# Mutating a nanobody against an IS200-like transposase protein

The target was a transposase IS200-like domain-containing protein from Candidatus Buchananbacteria, possibly just one domain of it.

Target sequence: MSAMLSRLILENQIYFVTTKTFGNRRIFVDDETCGLLVETMRLCKTKYCFKLFGYAILPDHVHLLIEPGNRFDISKIVHRIKGNFAYQYLTAQNHKGSATRAGGGLATNEDHNISAARMKIILNRVADPLWVGEQKRRRIRQNPVWQKSFYDHAIRNEKDFLEKLNYIHKNPLKHNLTDDLDSYPWSSYQNYYLENNSLITINKLLL

Starting nanobody: QVQLVESGGGLVQPGRSLRLSCAASGYNISYFSVAWYRQAPGKQRELVASIYSDGITNYADSVKGRFTISRDNGKNTVYLQMNSLKPEDTAVYYCNVAGSRYWGQGTQVTVSS

In silico complex, binder last:
């Protein structure tokens, strides 16, 4: 009876996901890199039509709670998030290395071609750099950012969901990344406990 | 090295308006969310408004309908239009690329009769 009721309440399968950086490298240690991943997830959430119930970004791994929609399964969603982040991350790293003299961050202030700039912003959202040609995909394979696979756990019921969500939110304390979860910006703790949606809006189960 | 400079604060009477500006340099904010926070004396810094890279906005309940956040990516600048100001809006206002641990000096807003 309770297993049948649990199935009847859940419309789509929710997954707890853990994915790790290649070689357990600590790449999520600065605000720009973490912000890039969060923005990638936000744009992917719309493009690949999934719900995000929770997340935490740690220096060498990421935890997610995801409900796929009808068009993309969990494997495709996770690979799209990881691949799009890797492309952007490696592109940014190459520009920093190539700018051995340019020495600037992104310059803005200039070519405000209203029509072209507006079109570029729209195209970045719709046909954004998430699409990469085969040659650039080959470059990513030669400079891996992520371990090839990921761990996933199908959420069985509400108790299991809450246990995983709590694990996600407490993970930065467990890893000694903060003494105060209120001050750790890179998790959905901000959304649930501080009502702070400035990085990303998340989905919440109606109970 | 991101630099954010807040400006536009001042002393105003209740019911009046102010427009705050946040100019960024050394960093293209067009791909990131930006937020306005405020901190009154003896209180914690609180989120006031935020705007995503695609222009979607969020507001604290205490300012909804009175404040409007906007961005001009061509000028690398974010604004906070504050209408119908109340004494309880008195605070130092900060802008921040969302999630960043770097904060500017802020701009003081004082609403007093």

Residues are numbered sequentially along each chain, without an antibody numbering scheme. Every structure and binding effect described here was computed, not measured.

The target's site combined charged helical residues (Asp31, Glu32, Glu39 and Arg42) with a loop containing Ser198 and Leu199. The nanobody's CDR1 reached Glu32 and Ser198, its CDR2 met Glu39, Arg42 and the loop, and its CDR3 spanned Asp31 and Leu199. Each variant carried mutations in the nanobody and was compared with the reference, the best design so far, initially the starting sequence.

## Serine 100 to arginine, arginine 101 to leucine, tyrosine 102 to phenylalanine

Predicted binding was sharply reduced, and no reliable pose emerged. In CDR3, Ser100 had hydrogen-bonded to the target's Asp31, Arg101 had formed a salt bridge with it, and Tyr102 had grazed it. Leucine cannot pair with a carboxylate, a plausible cost, though the mutations were not separated.

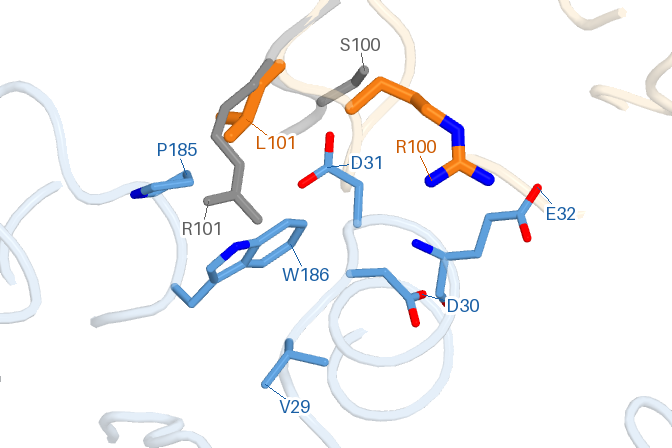
Arginine 100 and leucine 101 are laid onto the reference pose near the target's Asp31, with old side chains gray, new ones orange and target residues blue. Here and below, any dashes link polar atoms that lie close in one sampled model; a bond that most other predictions lack is treated as absent in the text.

## Asparagine 28 to tyrosine, tyrosine 31 to histidine, aspartate 54 to glutamine

This variant came out far behind in the prediction, with its placement uncertain. The two CDR1 residues had made little contact, whereas Asp54 in CDR2 had formed a salt bridge with the target's Arg42. Neutral glutamine may have been a poor substitute for that charge.

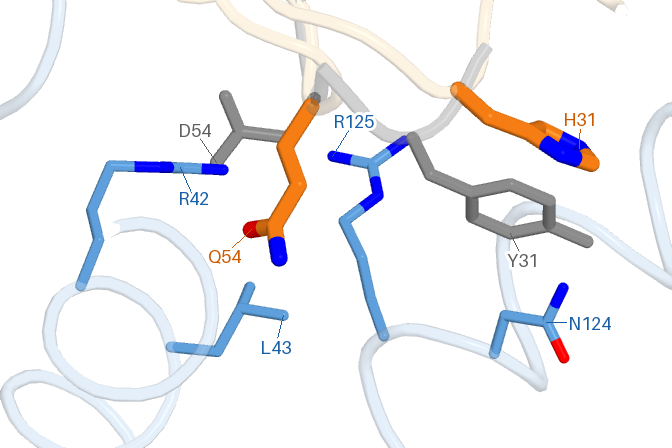
Histidine 31 and glutamine 54 are overlaid on the reference pose, with the target's Arg42, Leu43 and Asn124.

## Tyrosine 27 to phenylalanine, aspartate 54 to alanine, asparagine 58 to aspartate

The modelled interface deteriorated severely, leaving no dependable pose. Tyr27 in CDR1 had rested against the target's Glu32, and Asn58 in CDR2 had brushed its Asn197. Alanine 54 again removed the charge facing the target's Arg42, making it a suspect.

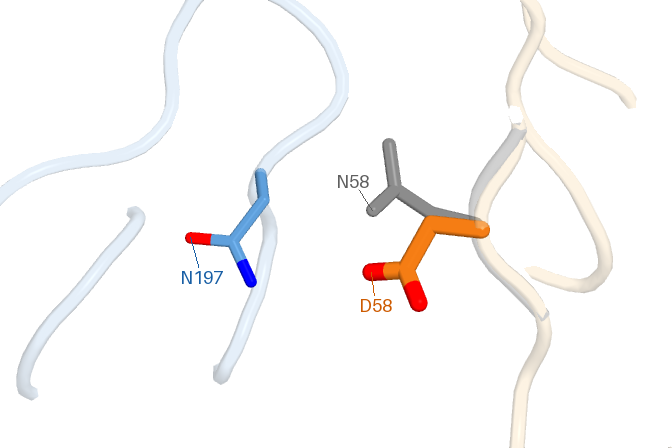
Aspartate 58 is placed on the reference pose beside the target's Asn197.

## Phenylalanine 32 to tyrosine, serine 53 to glycine, asparagine 58 to alanine

The combination underperformed badly in silico and could not be placed with confidence. Phe32 in CDR1 had lain against the target's Gly35, where an added hydroxyl might not fit. In CDR2, Asn58 was peripheral, but glycine removed the Ser53 hydroxyl, and that residue had hydrogen-bonded to the target's Glu39 and Arg42.

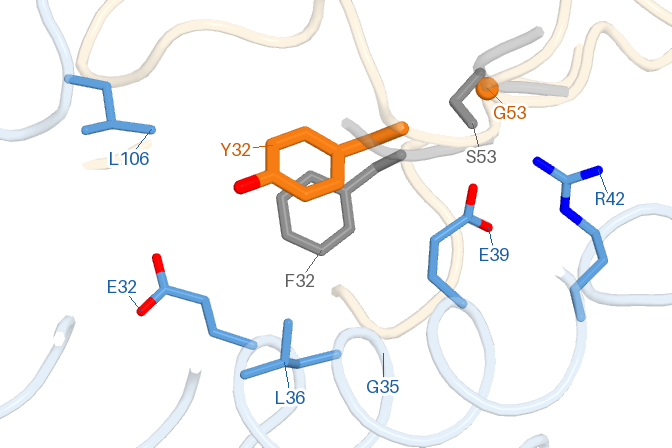
Tyrosine 32 and glycine 53 are overlaid on the reference pose near the target's Gly35, Glu39 and Arg42.

## Asparagine 28 to valine

Predicted binding was reduced. Neither residue held a steady target contact at this CDR1 position, but neighboring Tyr27 lost its packing against the target's Glu32, suggesting an indirect effect on loop shape.

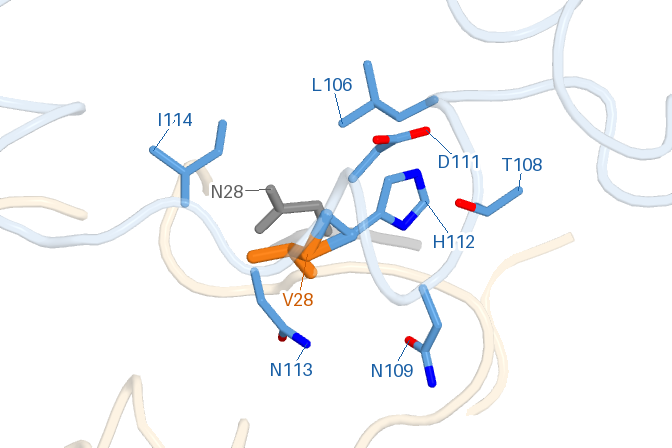
Valine 28 is shown with the target's Leu106, Asn109 and His112.

## Serine 33 to alanine

The variant fell far behind in the prediction, without a trustworthy pose. Ser33 in CDR1 had hydrogen-bonded to the backbone of the target's Ser198. Alanine lacks the hydroxyl, so this particular arrangement probably depended on that bond.

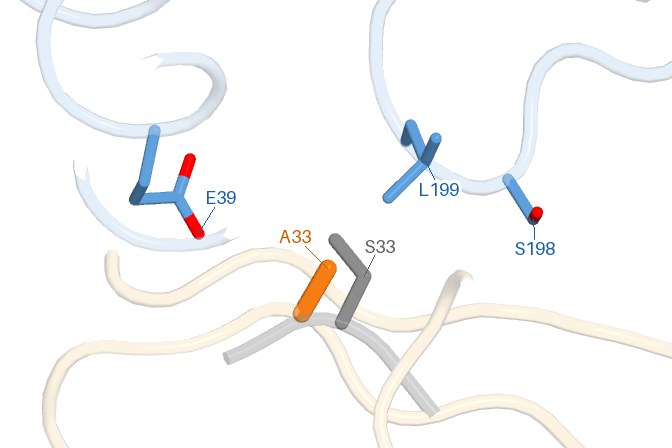
Alanine 33 is shown with the target's Glu39, Ser198 and Leu199.

## Asparagine 28 to glutamine, alanine 35 to glutamine, alanine 98 to threonine

These mutations greatly reduced predicted binding and left the pose unresolved. In CDR1, Asn28 had no steady partner and Ala35 only skimmed the target's Ser198, while Ala98 in CDR3 sat against Ser198 and Leu199. Larger polar groups may have been awkward beside that loop.

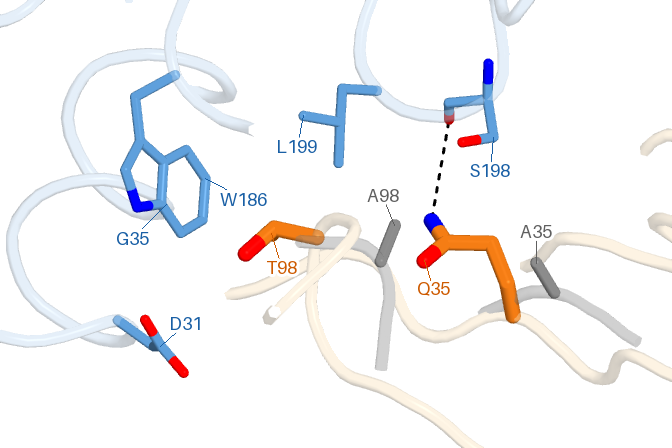
Threonine 98 and glutamine 35 are shown with the target's Trp186, Ser198 and Leu199.

## Tyrosine 31 to glycine

The modelled interface improved, and this variant became the reference. Tyr31 in CDR1 had only grazed the target's Glu39; glycine grazed Glu39 and Leu123. The nanobody's Ser100 exchanged its hydrogen bond to the target's Asp31 for packing. These contacts hardly explain the gain, though glycine's backbone freedom may have helped CDR1 settle.

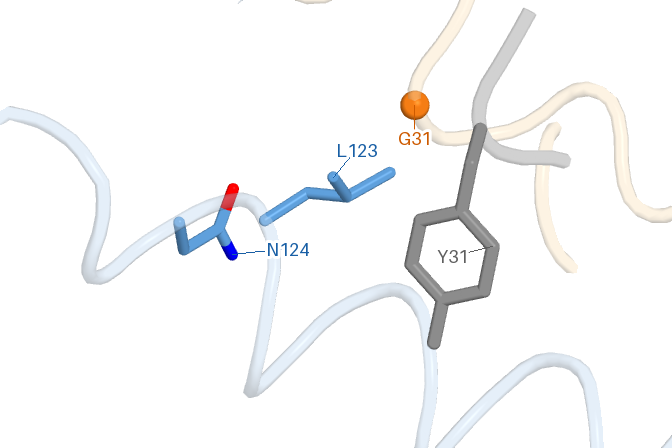
Glycine 31 is shown near the target's Leu123 and Asn124.

## Isoleucine 56 to serine

The variant underperformed in silico. In CDR2, serine turned a faint contact with the target's Arg42 into a hydrogen bond, and a few contacts appeared elsewhere. However, the nanobody's Ser33 and Tyr52 lost backbone hydrogen bonds to the target's Ser198 and Thr201, respectively, and Tyr52 left Ile200. Those losses may have outweighed the gains.

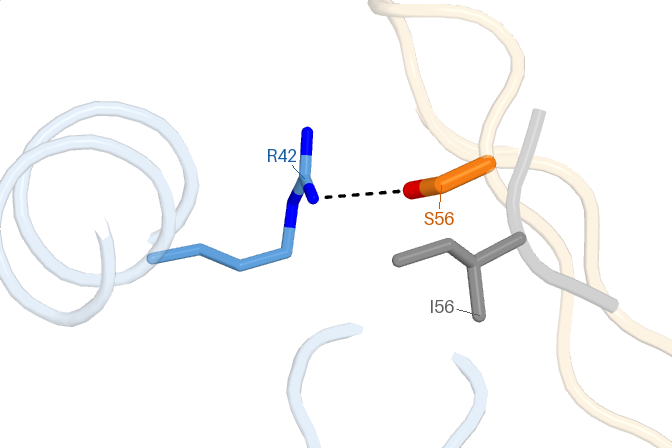
Serine 56 is shown beside the target's Arg42.

## Glycine 31 to serine

Predicted binding dropped steeply. Serine still brushed the target's Glu39 but no longer Leu123. Although the nanobody's Phe32 gained packing on the target's Leu36 and Ser100 regained its hydrogen bond, Ala98 came away from the target's Ser198 and Leu199. With tyrosine also behind glycine, this CDR1 position seemed to prefer having no side chain.

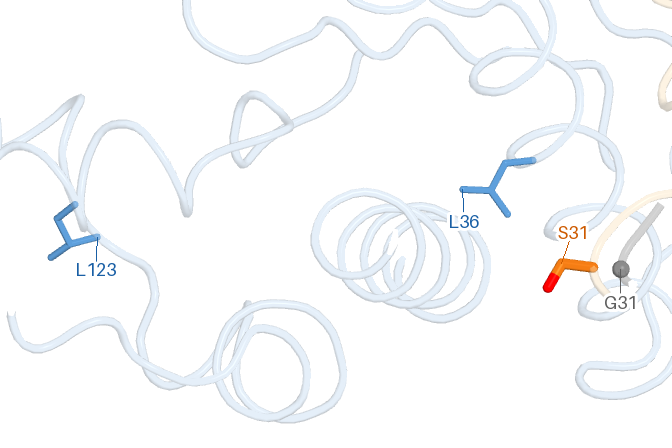
Serine 31 is shown with the target's Leu36 and Leu123.

## Glycine 31 to serine, isoleucine 56 to serine, alanine 98 to isoleucine

This set came out far behind in the prediction, with no reliable pose. Isoleucine offered more hydrophobic surface where Ala98 had met the target's Ser198 and Leu199, but both serines had been unfavorable alone, obscuring its effect.

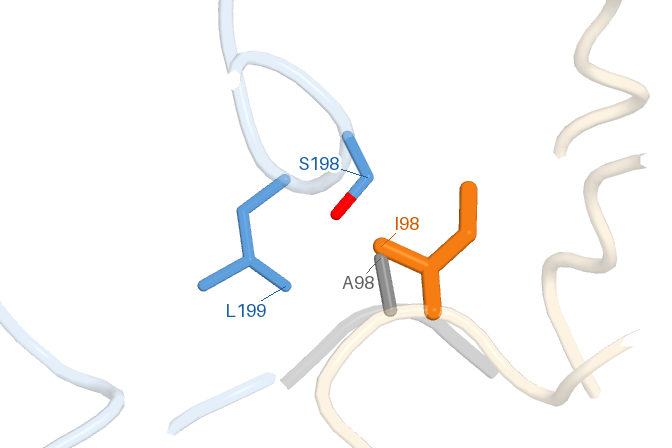
Isoleucine 98 is shown with the target's Ser198 and Leu199.

## Glycine 31 to serine, serine 33 to alanine, isoleucine 56 to serine

The modelled interface deteriorated greatly, and placement was uncertain. Each mutation had already lost ground alone. Together they removed CDR1's glycine, its hydroxyl facing the target's Ser198, and CDR2 bulk near the target's Arg42.

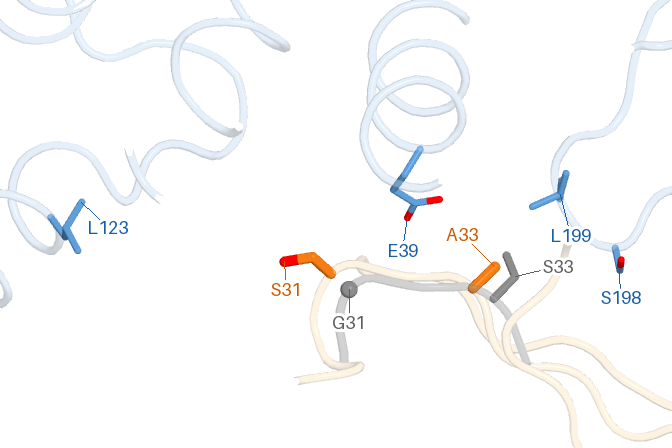
Alanine 33 and serine 31 are shown with the target's Glu39, Leu123 and Ser198.

## Asparagine 28 to aspartate, alanine 98 to phenylalanine, serine 100 to histidine

In silico, the variant underperformed by a wide margin and found no convincing pose. In the reference, Asn28 lay against the target's Ala116, Ala98 against Ser198 and Leu199, and Ser100 against Asp31. Two new rings may have crowded CDR3, though the added CDR1 charge could also have mattered.

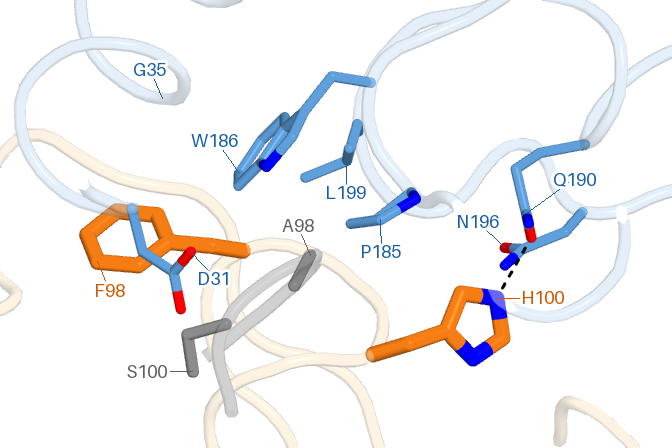
Phenylalanine 98 and histidine 100 are shown with the target's Asp31, Trp186 and Leu199.

## Serine 30 to proline, serine 33 to tyrosine, tyrosine 52 to leucine

Predicted binding was much reduced, with the pose in doubt. Tyr52 in CDR2 had contacted the target's Arg42 and Ser198 through Ile200, and hydrogen-bonded to the backbone of Asn197 and Thr201. Leucine offers neither ring nor hydroxyl. In CDR1, proline restricted a peripheral position, while tyrosine added bulk where Ser33 had bonded to the target's Ser198.

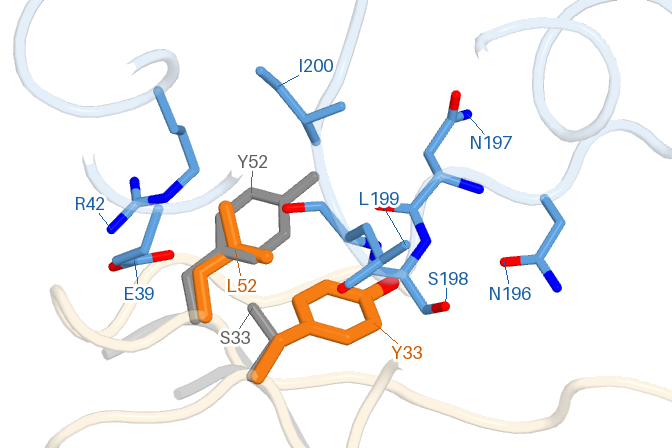
Leucine 52 and tyrosine 33 are laid onto the reference pose near the target's Arg42, Ser198 and Leu199.

## Serine 33 to alanine, isoleucine 56 to serine, alanine 98 to isoleucine

This variant outperformed the reference in silico and replaced it, retaining Gly31. The pose shifted. Ala33 gave up the hydrogen bond to the target's Ser198 and grazed Glu39, Ser56 stayed lightly against Arg42, and Ile98 packed against Ser198 and Leu199.

The nanobody's Val2, Tyr27 and Asn28 gained contacts with the target's Glu32, Lys96 and His95, respectively. Meanwhile, its Phe32 left the target's Gly35, and framework residues Tyr37 and Leu47 left Asn196. Alanine 33 and serine 56 had each been unfavorable alone, so the new seating may have changed what those positions needed. No single mutation could be credited.

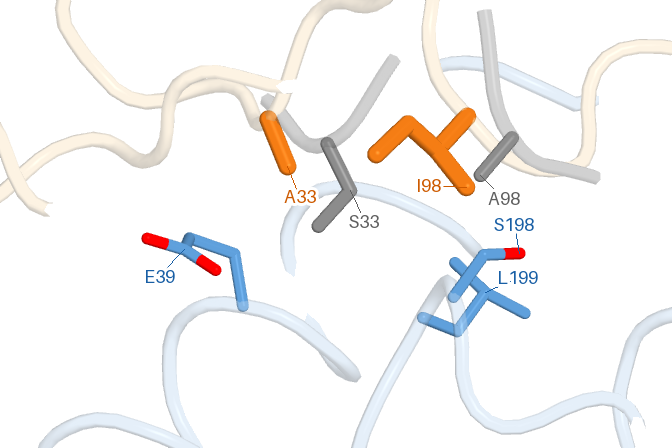
Isoleucine 98 and alanine 33 are shown with the target's Glu39, Ser198 and Leu199.

## Aspartate 54 to serine

The modelled interface deteriorated sharply, and no dependable pose remained. Asp54 had formed a salt bridge with the target's Arg42 and packed against Leu43, while lying near the like-charged Glu39. This isolated mutation suggested that the attraction outweighed the repulsion, consistent with the glutamine and alanine variants.

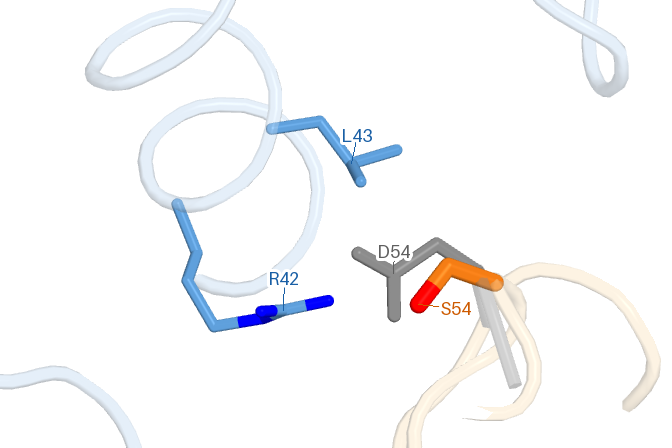
Serine 54 is overlaid on the reference pose beside the target's Arg42 and Leu43.

## Phenylalanine 32 to histidine, glycine 99 to alanine, serine 100 to proline

The prediction put this variant far behind, without a credible pose. Phe32 had packed against the target's Glu32 and Leu36, and the more polar histidine may have suited the leucine poorly. Gly99 and Ser100 had only brushed the target around Asp31 and Trp186, but replacing them could have stiffened CDR3.

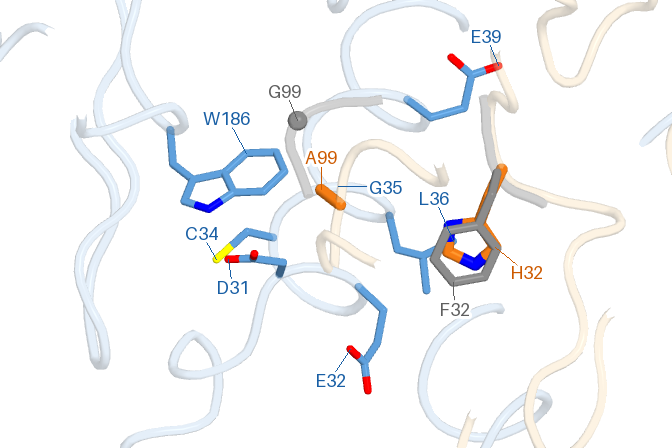
Alanine 99 and histidine 32 are placed on the reference pose near the target's Glu32, Leu36 and Trp186.

## Glycine 99 to glutamine

Predicted binding was essentially unchanged, so the reference stayed. Where glycine had made only light contacts, glutamine hydrogen-bonded to the backbone of the target's Pro185 and packed against Trp186 and Leu199. Some packing appeared elsewhere, but the nanobody's Tyr27 left the target's Lys96. Extra contacts brought no clear net gain.

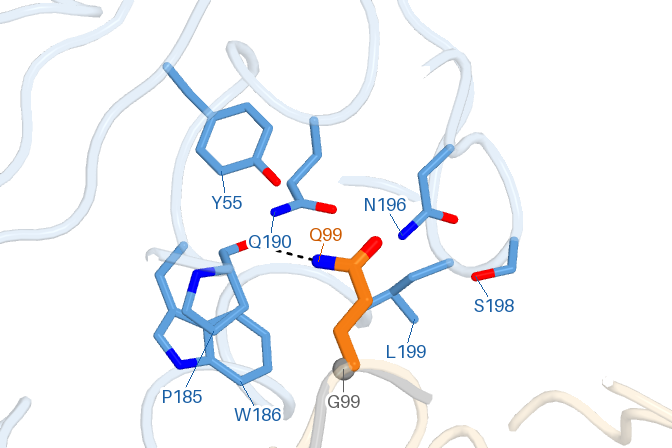
Glutamine 99 is shown with the target's Pro185, Trp186 and Leu199.

## The resulting design and what the target wants

The best design carried tyrosine 31 to glycine, serine 33 to alanine, isoleucine 56 to serine and alanine 98 to isoleucine. It came out far ahead of the start in the prediction, with a confidently modelled interface.

Final nanobody: QVQLVESGGGLVQPGRSLRLSCAASGYNISGFAVAWYRQAPGKQRELVASIYSDGSTNYADSVKGRFTISRDNGKNTVYLQMNSLKPEDTAVYYCNVIGSRYWGQGTQVTVSS

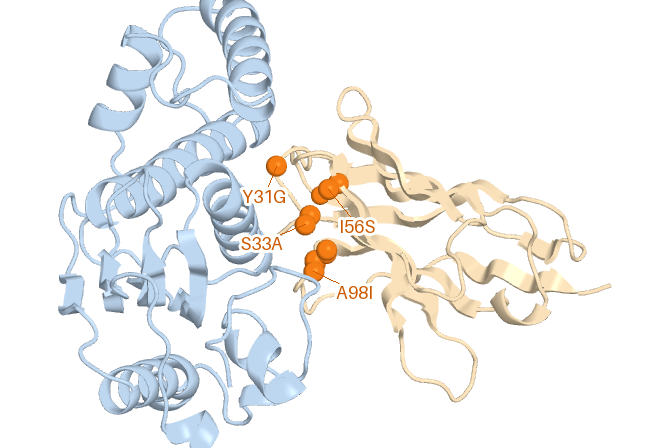
The final complex shows the target in pale blue and the nanobody in pale orange, with mutated side chains as orange spheres.

The predictions favored complementary charges: the nanobody's Asp54 against the target's Arg42, and its Arg101 against the target's Asp31, although only the former was tested alone. In CDR2, Ser53 hydrogen-bonded to the target's Glu39, while Tyr52 covered Glu39 and Arg42 and bonded to the Ser198 backbone.

The favored pose also relied on packing. Aromatic Tyr27 met the target's Glu32, Ala92 and Lys96, Phe32 met Glu32 and Leu36, and aliphatic Ile98 met Ser198 and Leu199. Glycine was preferred at nanobody position 31, while Ala33 and Ser56 were favored only together with Gly31 and Ile98.

The predictions argued against neutralizing nanobody position 54 or restoring a side chain at 31, and, less directly, against removing Arg101 or Tyr52 or crowding CDR3 with rings. They gave no reason to prize an added hydrogen bond when contacts elsewhere were lost.